Mutating an antibody Fv against a bacterial transcriptional regulator

A lysine on one of the target's helices was the most distinctive residue of this site, with loops from both antibody chains gathered around it. The target was a bacterial transcriptional regulator, possibly just one domain of it, and the binder was an antibody Fv. Every structure here was computed, and every statement about binding is a prediction drawn from a modeled interface, with nothing measured.

Target sequence: MKAIIEVKRRGSVFNPARKQIAEAGRGRTPDYRLSFESARTLFAELTPARLDLLNTLRGLGPSSVYALAKAAGRNYSNVHTDIARLTELGLVDRNEDDTVEVKFNAVEIRMALEQAA

Starting design: VH: EVQLVESGGGLVQPGGSLRLSCAASGFTISSYIIHWVRQAPGKGLEWVAYIIPKVGFTDYADSVKGRFTISADTSKNTAYLQMNSLRAEDTAVYYCSRDSITGSRDYGMDYWGQGTLVTVSS VL: DIQMTQSPSSLSASVGDRVTITCRASQAIIDLLAWYQQKPGKAPKLLIYAADRLQSGVPSRFSGSGSGTDFTLTISSLQPEDFATYYCQSVDDGFTFGQGTKVEIK

Predicted starting complex, target first:
């Protein structure tokens, strides 16, 4: 399962939730889709530090935010903030035992370019 | 029963080297953070280093950075502290301890070994 | 790194007394603080984690409180086995210990 992170094409309308529903209806585990209005808003949310954190958490497996901060070599409060935001974005899962994890094996960032005139 | 046993301490001259071992039983070190903490005679506790064996990440106190190396052999369930360029101020009892990766509020070193004495003296 | 300052550095008390030890962090650490007990010739023992959570097997006369920068360990009724040195530790931005508080029985 992948996380597919997209920038909306100007003038286009797309519905990532509808595509996820259609793939699930075919008996497949759908890729997670997250879209942003622009590259600016995408990289404002998905900073290099946050993307590195996803990779660290994937390697660590289900863990406390405390242990994740130690594995990332980062300040706990900052990691806690980043994990909270990544959870809101659907890129991190929080379990009932309060551990966090990444279930994706890849993150893909996609931006459709304008057609040539 | 959770147990940590340190070994490898002894007398060494300044500038020398020593390798400490921390043999774990009753748990798998790859499921934990393993720390070294030292205590000079008559003094307080000083954190030295940790390793997260599952991912191989390490970190060190500034006082030992560049001279000490923490490592682990998960097949032997054992962590190590390689101490090089030893100084008189490195004289201490060295403890290993474990810290949780998963537990929801486990911020602390819940099990400690009994320590091994390192004496750096000419 | 976060510096931890304990107060007092030593105290004398009688069996049955309420004992209070304070620990101050050089910057806010929320609840990333642990308390340890150490008896002479022994390894430290975890008493309190997450500032106010009692470790399994630790008597209920021990309690922790505080958040941010100011933390307190309380022994509600001192017992003969409680004379020891007590350490706080930040587990935020390093693993810095306070200098210790020696509790002696009068």
């Amino acid at each position: 399962m992948k996380a597919i992170i997209e920038v909306k094409r100007r003038g286009s309308v797309f519905n990532p939730a509808r595509k996820q529903i259609a793939e699930a209806g075919r008996g497949r585990t759908p890729d997670y889709r997250l879209s942003f209005e622009s590259a600016r808003t995408l990289f404002a949310e998905l900073t290099p530090a946050r993307l590195d954190l996803l990779n660290t958490l994937r390697g660590l497996g289900p863990s406390s935010v405390y242990a994740l901060a130690k594995a990332a070599g980062r300040n706990y409060s900052n990691v806690h903030t980043d994990i909270a935001r990544l959870t809101e974005l659907g890129l991190v899962d929080r379990n009932e035992d309060d551990t966090v994890e990444v279930k994706f094996n890849a993150v893909e960032i996609r931006m459709a370019l304008e057609q040539a005139a | 029963e959770v147990q940590l046993v340190e070994s490898g301490g002894g007398l060494v001259q300044p500038g020398g080297s020593l390798r400490l071992s921390c043999a774990a039983s009753g748990f798998t070190i790859s499921s934990y953070i393993i720390h070294w903490v030292r205590q000079a005679p008559g003094k307080g506790l000083e954190w030295v280093a940790y390793i997260i064996p599952k991912v191989g990440f390490t970190d060190y106190a500034d006082s030992v950075k560049g001279r000490f190396t923490i490592s682990a052999d998960t097949s032997k369930n054992t962590a190590y502290l390689q101490m090089n360029s030893l100084r008189a101020e490195d004289t201490a009892v060295y403890y290993c301890s474990r810290d949780s990766i998963t537990g929801s509020r486990d911020y602390g070193m819940d099990y400690w070994g009994q320590g091994t004495l390192v004496t750096v003296s000419s | 790194d976060i510096q931890m300052t304990q107060s007092p550095s030593s105290l004398s008390a009688s069996v049955g007394d309420r004992v209070t030890i304070t620990c101050r962090a050089s910057q806010a650490i929320i609840d990333l603080l642990a308390w340890y007990q150490q008896k002479p010739g022994k390894a430290p023992k975890l008493l309190i984690y997450a500032a106010d959570r009692l470790q399994s097997g630790v008597p209920s006369r021990f309690s922790g409180s505080g958040s941010g920068t100011d933390f307190t360990l309380t022994i509600s009724s001192l017992q003969p086995e409680d004379f020891a040195t007590y350490y706080c530790q930040s587990v935020d931005d390093g693993f810095t210990f306070g200098q210790g508080t020696k509790v002696e029985i009068k």

Numbering runs sequentially along each chain, without an antibody numbering scheme. Binder residues carry a VH or VL label, and unlabeled residues belong to the target. The lysine was K70, with Y66, A67 and A71 on the same helix and L60, S64, N75 and Y76 nearby. Each trial was compared with the working design, meaning the best one up to that point.

1. VH Y50L replaced a CDR-H2 tyrosine that lay against K70 and hydrogen bonded to its backbone. The mutation was predicted to be strongly deleterious and was dropped. The variant could not be placed on the target with confidence, so there were no new contacts to read. Leucine kept some hydrophobic bulk, but the loss of the flat ring and its hydroxyl probably removed an anchor on K70.

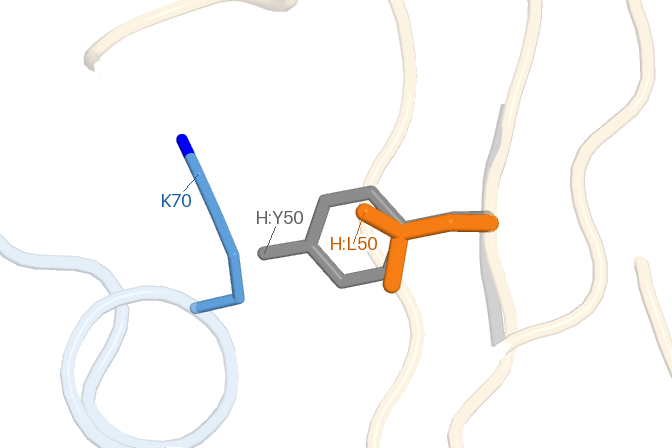
VH Y50L beside target K70, with the old side chain in gray, the new one in orange and target residues in blue. These views use one predicted model apiece and draw its polar contacts as dashes; the text goes by what most predictions agree on, which may be fewer bonds.

2. VL L32F changed a CDR-L1 leucine that rested on Y76. The calculation disfavored it, and leucine stayed. No reliable pose emerged. Pairing phenylalanine with a tyrosine can look attractive, but the larger, rigid ring may not have fitted the space that leucine occupied.

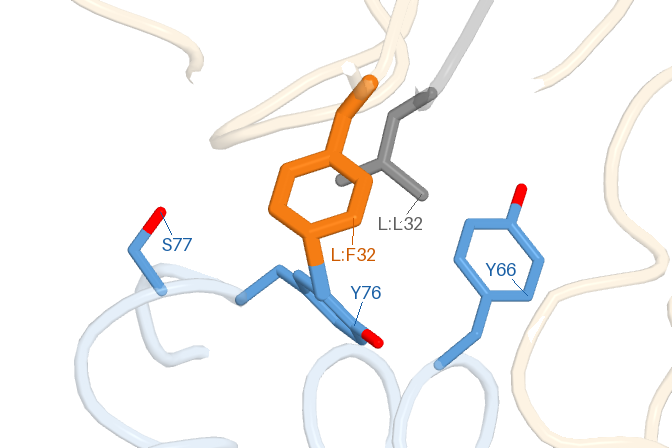
VL L32F with target Y66, Y76 and S77.

3. VH Y50R put arginine in place of the tyrosine that packed on K70 and bonded to its backbone. This variant was predicted to bind far worse and was set aside. Its position on the target was again uncertain. Arginine can donate hydrogen bonds, but it is flexible and would bring a positive charge close to a lysine. Together with the leucine result, this suggested that neither bulk nor a donor group could simply stand in for tyrosine.

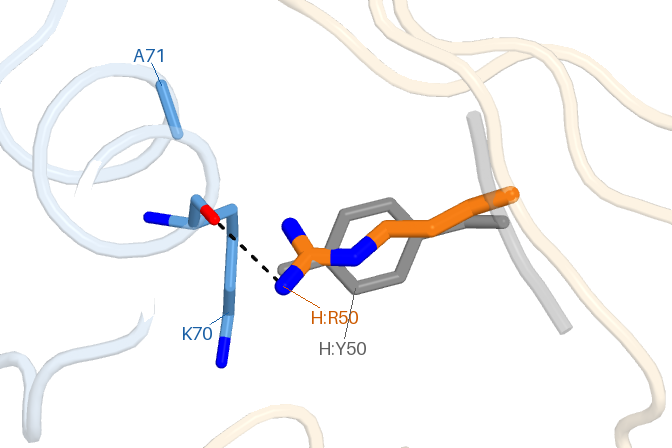
VH Y50R with target K70 and A71.

4. VL G94R added a long, charged side chain at a CDR-L3 glycine that only grazed K70. It was heavily disfavored by the calculation, so glycine was retained. With no trustworthy pose, the contacts could not explain the result. The loop may have needed a backbone shape that glycine adopts easily, or arginine may have been too large or too positive here.

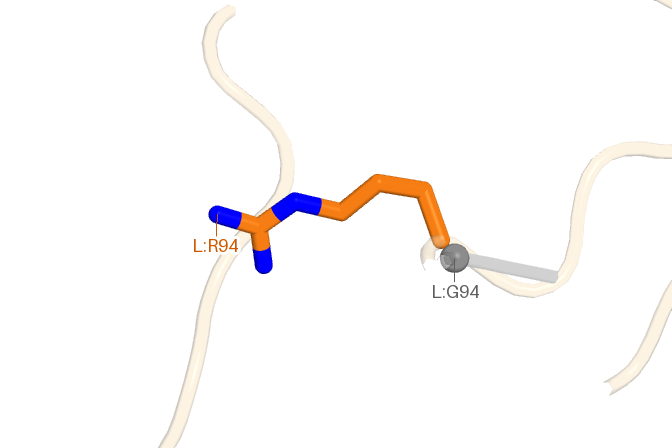
VL G94R, with no target residue close enough to be drawn.

5. VL D92G removed a CDR-L3 aspartate that made only glancing contact with K70, N75 and Y76. The mutation was predicted to be beneficial, and the variant became the working design. The backbone of VL G92 now formed a hydrogen bond with K70. An acid near a lysine might seem worth keeping, but this one had shown no salt bridge. Glycine probably let the loop settle so that its main chain could engage the lysine.

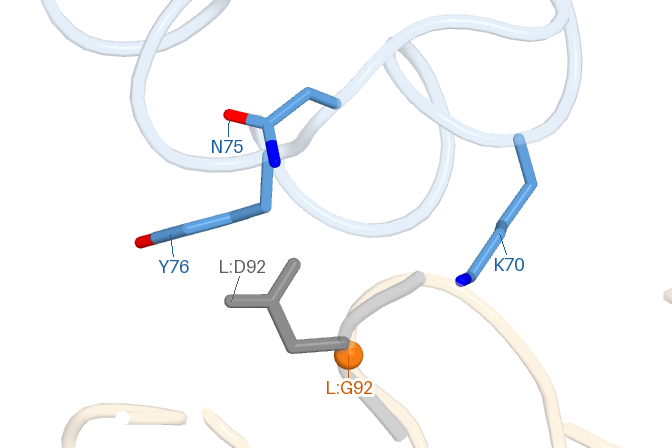
VL D92G with target K70, N75 and Y76.

6. VH Y50I, made on the design carrying VL D92G, exchanged the tyrosine that held K70 through packing and a hydrogen bond for isoleucine. Predicted binding was much worse, and the working design stood. The model gave no dependable placement. Leucine, arginine and isoleucine all lacked the aromatic ring and the hydroxyl, so that combination was probably what mattered, although these trials did not separate the two features.

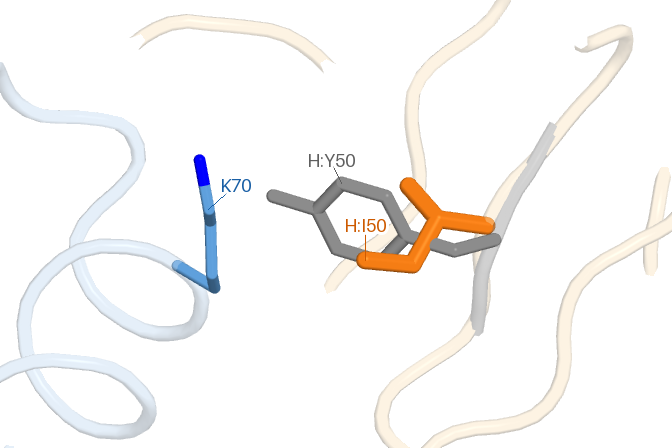
VH Y50I laid onto the earlier design's pose, with target K70.

7. VL D93S shortened a CDR-L3 aspartate that both touched N75 and hydrogen bonded to it. The change was predicted to be deleterious and was not kept. Serine only brushed N75, and the hydrogen bond was gone. A carboxylate is a good acceptor for an asparagine amide, and the serine hydroxyl probably fell short. Unlike its neighbor at VL position 92, this aspartate had a defined partner to lose.

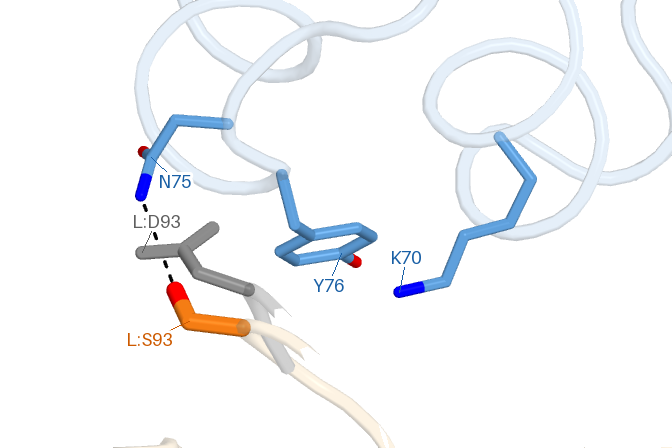
VL D93S with target K70, N75 and Y76.

8. VL F95I replaced a CDR-L3 phenylalanine that leaned on K70. The calculation favored the working design over this variant, so phenylalanine remained. Isoleucine still packed against K70, and the contacts alone did not account for the difference. An aromatic face may have covered the lysine's carbon chain better, or offered a cation-pi interaction that isoleucine cannot make.

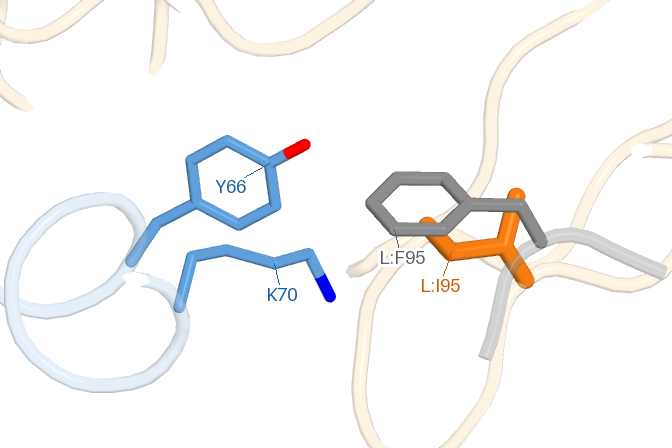
VL F95I with target Y66 and K70.

9. VH I101Q altered a CDR-H3 isoleucine that nestled against L60, S63 and A67 while its backbone hydrogen bonded to S64. The variant was predicted to bind far worse and was discarded. Glutamine made no lasting contact with the target, and the loop engaged differently. VH T102 took up backbone pairing with S64 and packed on A67, the backbone of VH S104 also bonded to S64, and VH I33 lost its contact with A67. The likely cause was that a polar amide suited the largely nonpolar patch poorly, and the replacement contacts did not compensate.

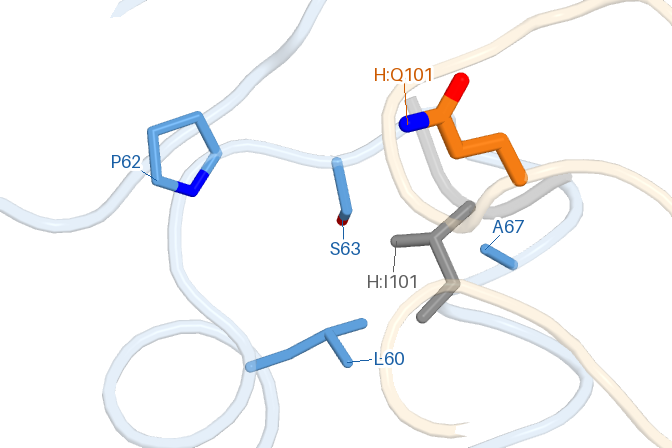
VH I101Q with target L60, P62, S63 and A67.

10. VH G103Y installed a large ring at a CDR-H3 glycine that lay at the edge of contact with S64. It was disfavored by the calculation and went no further. The tyrosine merely skimmed S64 and T99, while VH F57 picked up contact with A72. Those contacts gave no clear reason for the decline, though the loop may have lost useful flexibility without gaining any real packing at this position.

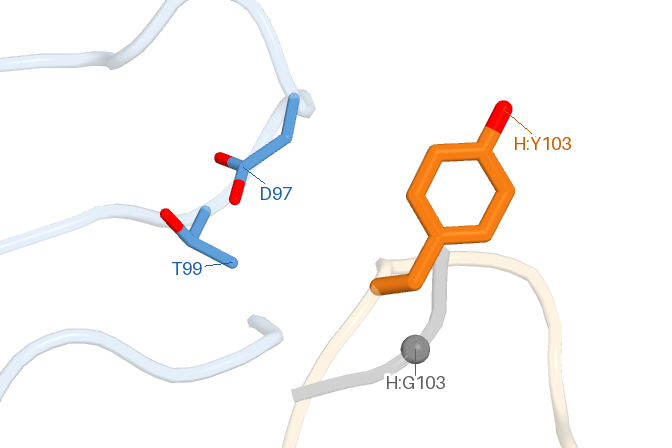
VH G103Y with target D97 and T99.

11. VH V55F enlarged a CDR-H2 valine that sat against L60. The mutation was predicted to be severely deleterious, and valine was kept. No convincing pose was found. Both side chains are hydrophobic, so size and shape were the likelier problem, with the end of the target helix perhaps leaving too little room for a ring.

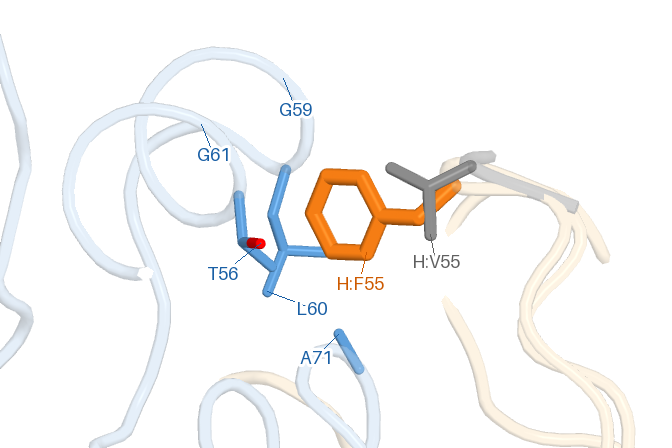
VH V55F laid onto the earlier design's pose, with target T56, G59, L60, G61 and A71.

12. VL V91K swapped out a CDR-L3 valine that packed on Y66 and used its backbone to hydrogen bond with K70. This variant was predicted to bind better and became the working design, with VL D92G still in place. Lysine preserved both interactions. Elsewhere, VH D106 replaced VH Y107 against Y66, VH F57 gained contact with A72, and VH I33 eased away from K70. The long carbon chain of lysine can lie along a tyrosine ring, and it may have helped CDR-H3 resettle around Y66. The contacts did not single out a cause, however.

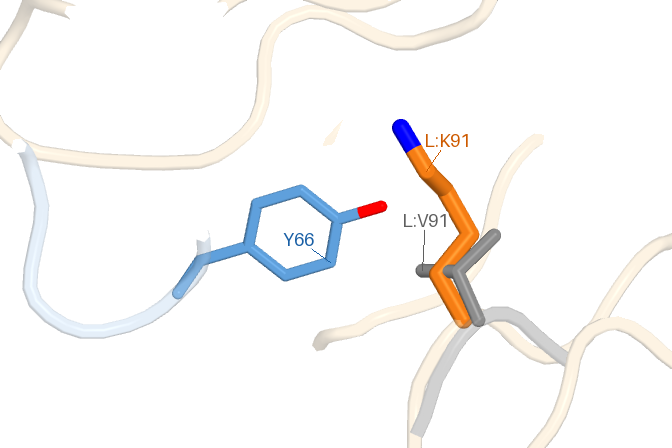
VL V91K with target Y66.

13. VH I33Y changed a CDR-H1 isoleucine that by now only lightly touched Y66, A67 and K70. The calculation strongly disfavored it, leaving the working design as it was. The variant had no well-defined pose. Light contact need not mean spare room, and a tyrosine facing the middle of this helix probably crowded the interface.

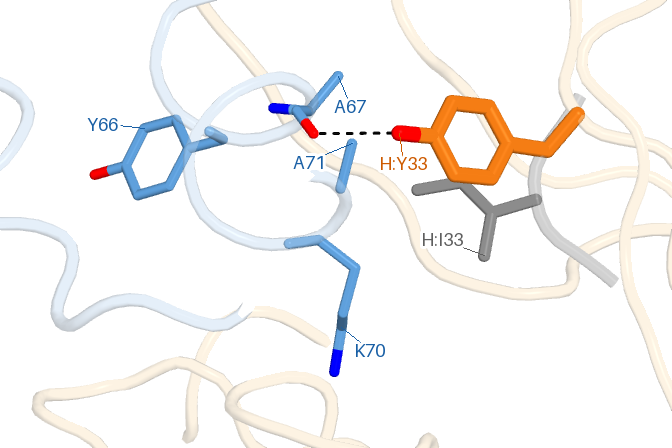
VH I33Y with target Y66, A67, K70 and A71.

14. VH D99E added a methylene to a CDR-H3 aspartate that pressed against Y66 and hydrogen bonded to it. The mutation was predicted to be beneficial and was carried forward. Glutamate kept both interactions, and VH I33 regained its packing on K70. The extra reach may have allowed a more relaxed bond to the tyrosine hydroxyl, letting nearby residues sit closer to the helix.

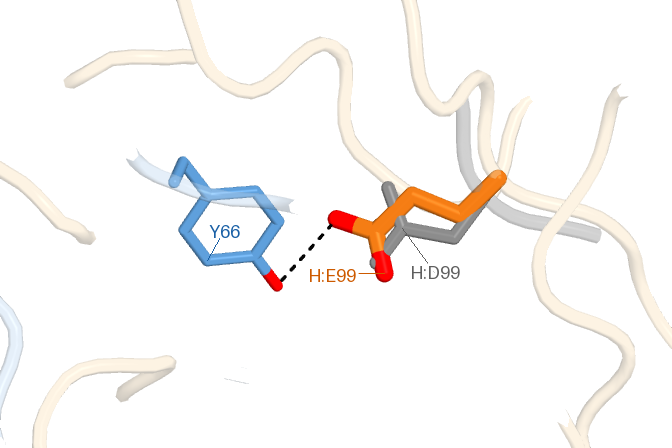
VH D99E with target Y66.

The best design overall combined VH D99E with VL V91K/D92G. It was predicted to bind far better than the starting design, although its modeled interface was only moderately confident.

Final design: VH: EVQLVESGGGLVQPGGSLRLSCAASGFTISSYIIHWVRQAPGKGLEWVAYIIPKVGFTDYADSVKGRFTISADTSKNTAYLQMNSLRAEDTAVYYCSRESITGSRDYGMDYWGQGTLVTVSS VL: DIQMTQSPSSLSASVGDRVTITCRASQAIIDLLAWYQQKPGKAPKLLIYAADRLQSGVPSRFSGSGSGTDFTLTISSLQPEDFATYYCQSKGDGFTFGQGTKVEIK

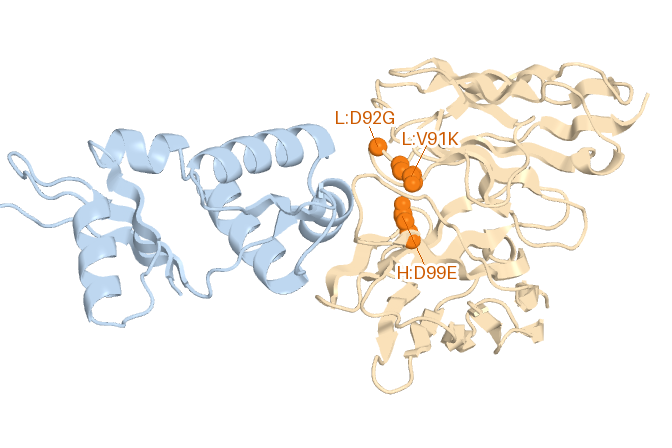
The whole final complex, with the target in pale blue, the binder in pale orange and the side chains that differ from the start as orange spheres.

The predictions favored a binder built around K70 and Y66. At K70 they preferred aromatic side chains, tyrosine at VH 50 and phenylalanine at VL 95, along with backbone hydrogen bonds from VL K91 and G92. VH I33, I52 and F57 completed that enclosure, though the last two were never varied. At Y66 they preferred the longer acid at VH 99 and lysine over valine at VL 91.

Around this core, the calculations favored isoleucine at VH 101 for A67 and backbone pairing with S64, valine at VH 55 for L60, and leucine at VL 32 for Y76. Aspartate was preferred to serine at VL 93, although its bond to N75 was no longer evident in the final model. The changes to avoid, on these predictions, were removing the rings beside K70, putting a polar residue such as glutamine at VH 101, adding rings at VH 33, VH 55 or VL 32, and placing bulky side chains on the glycines at VL 94 and VH 103.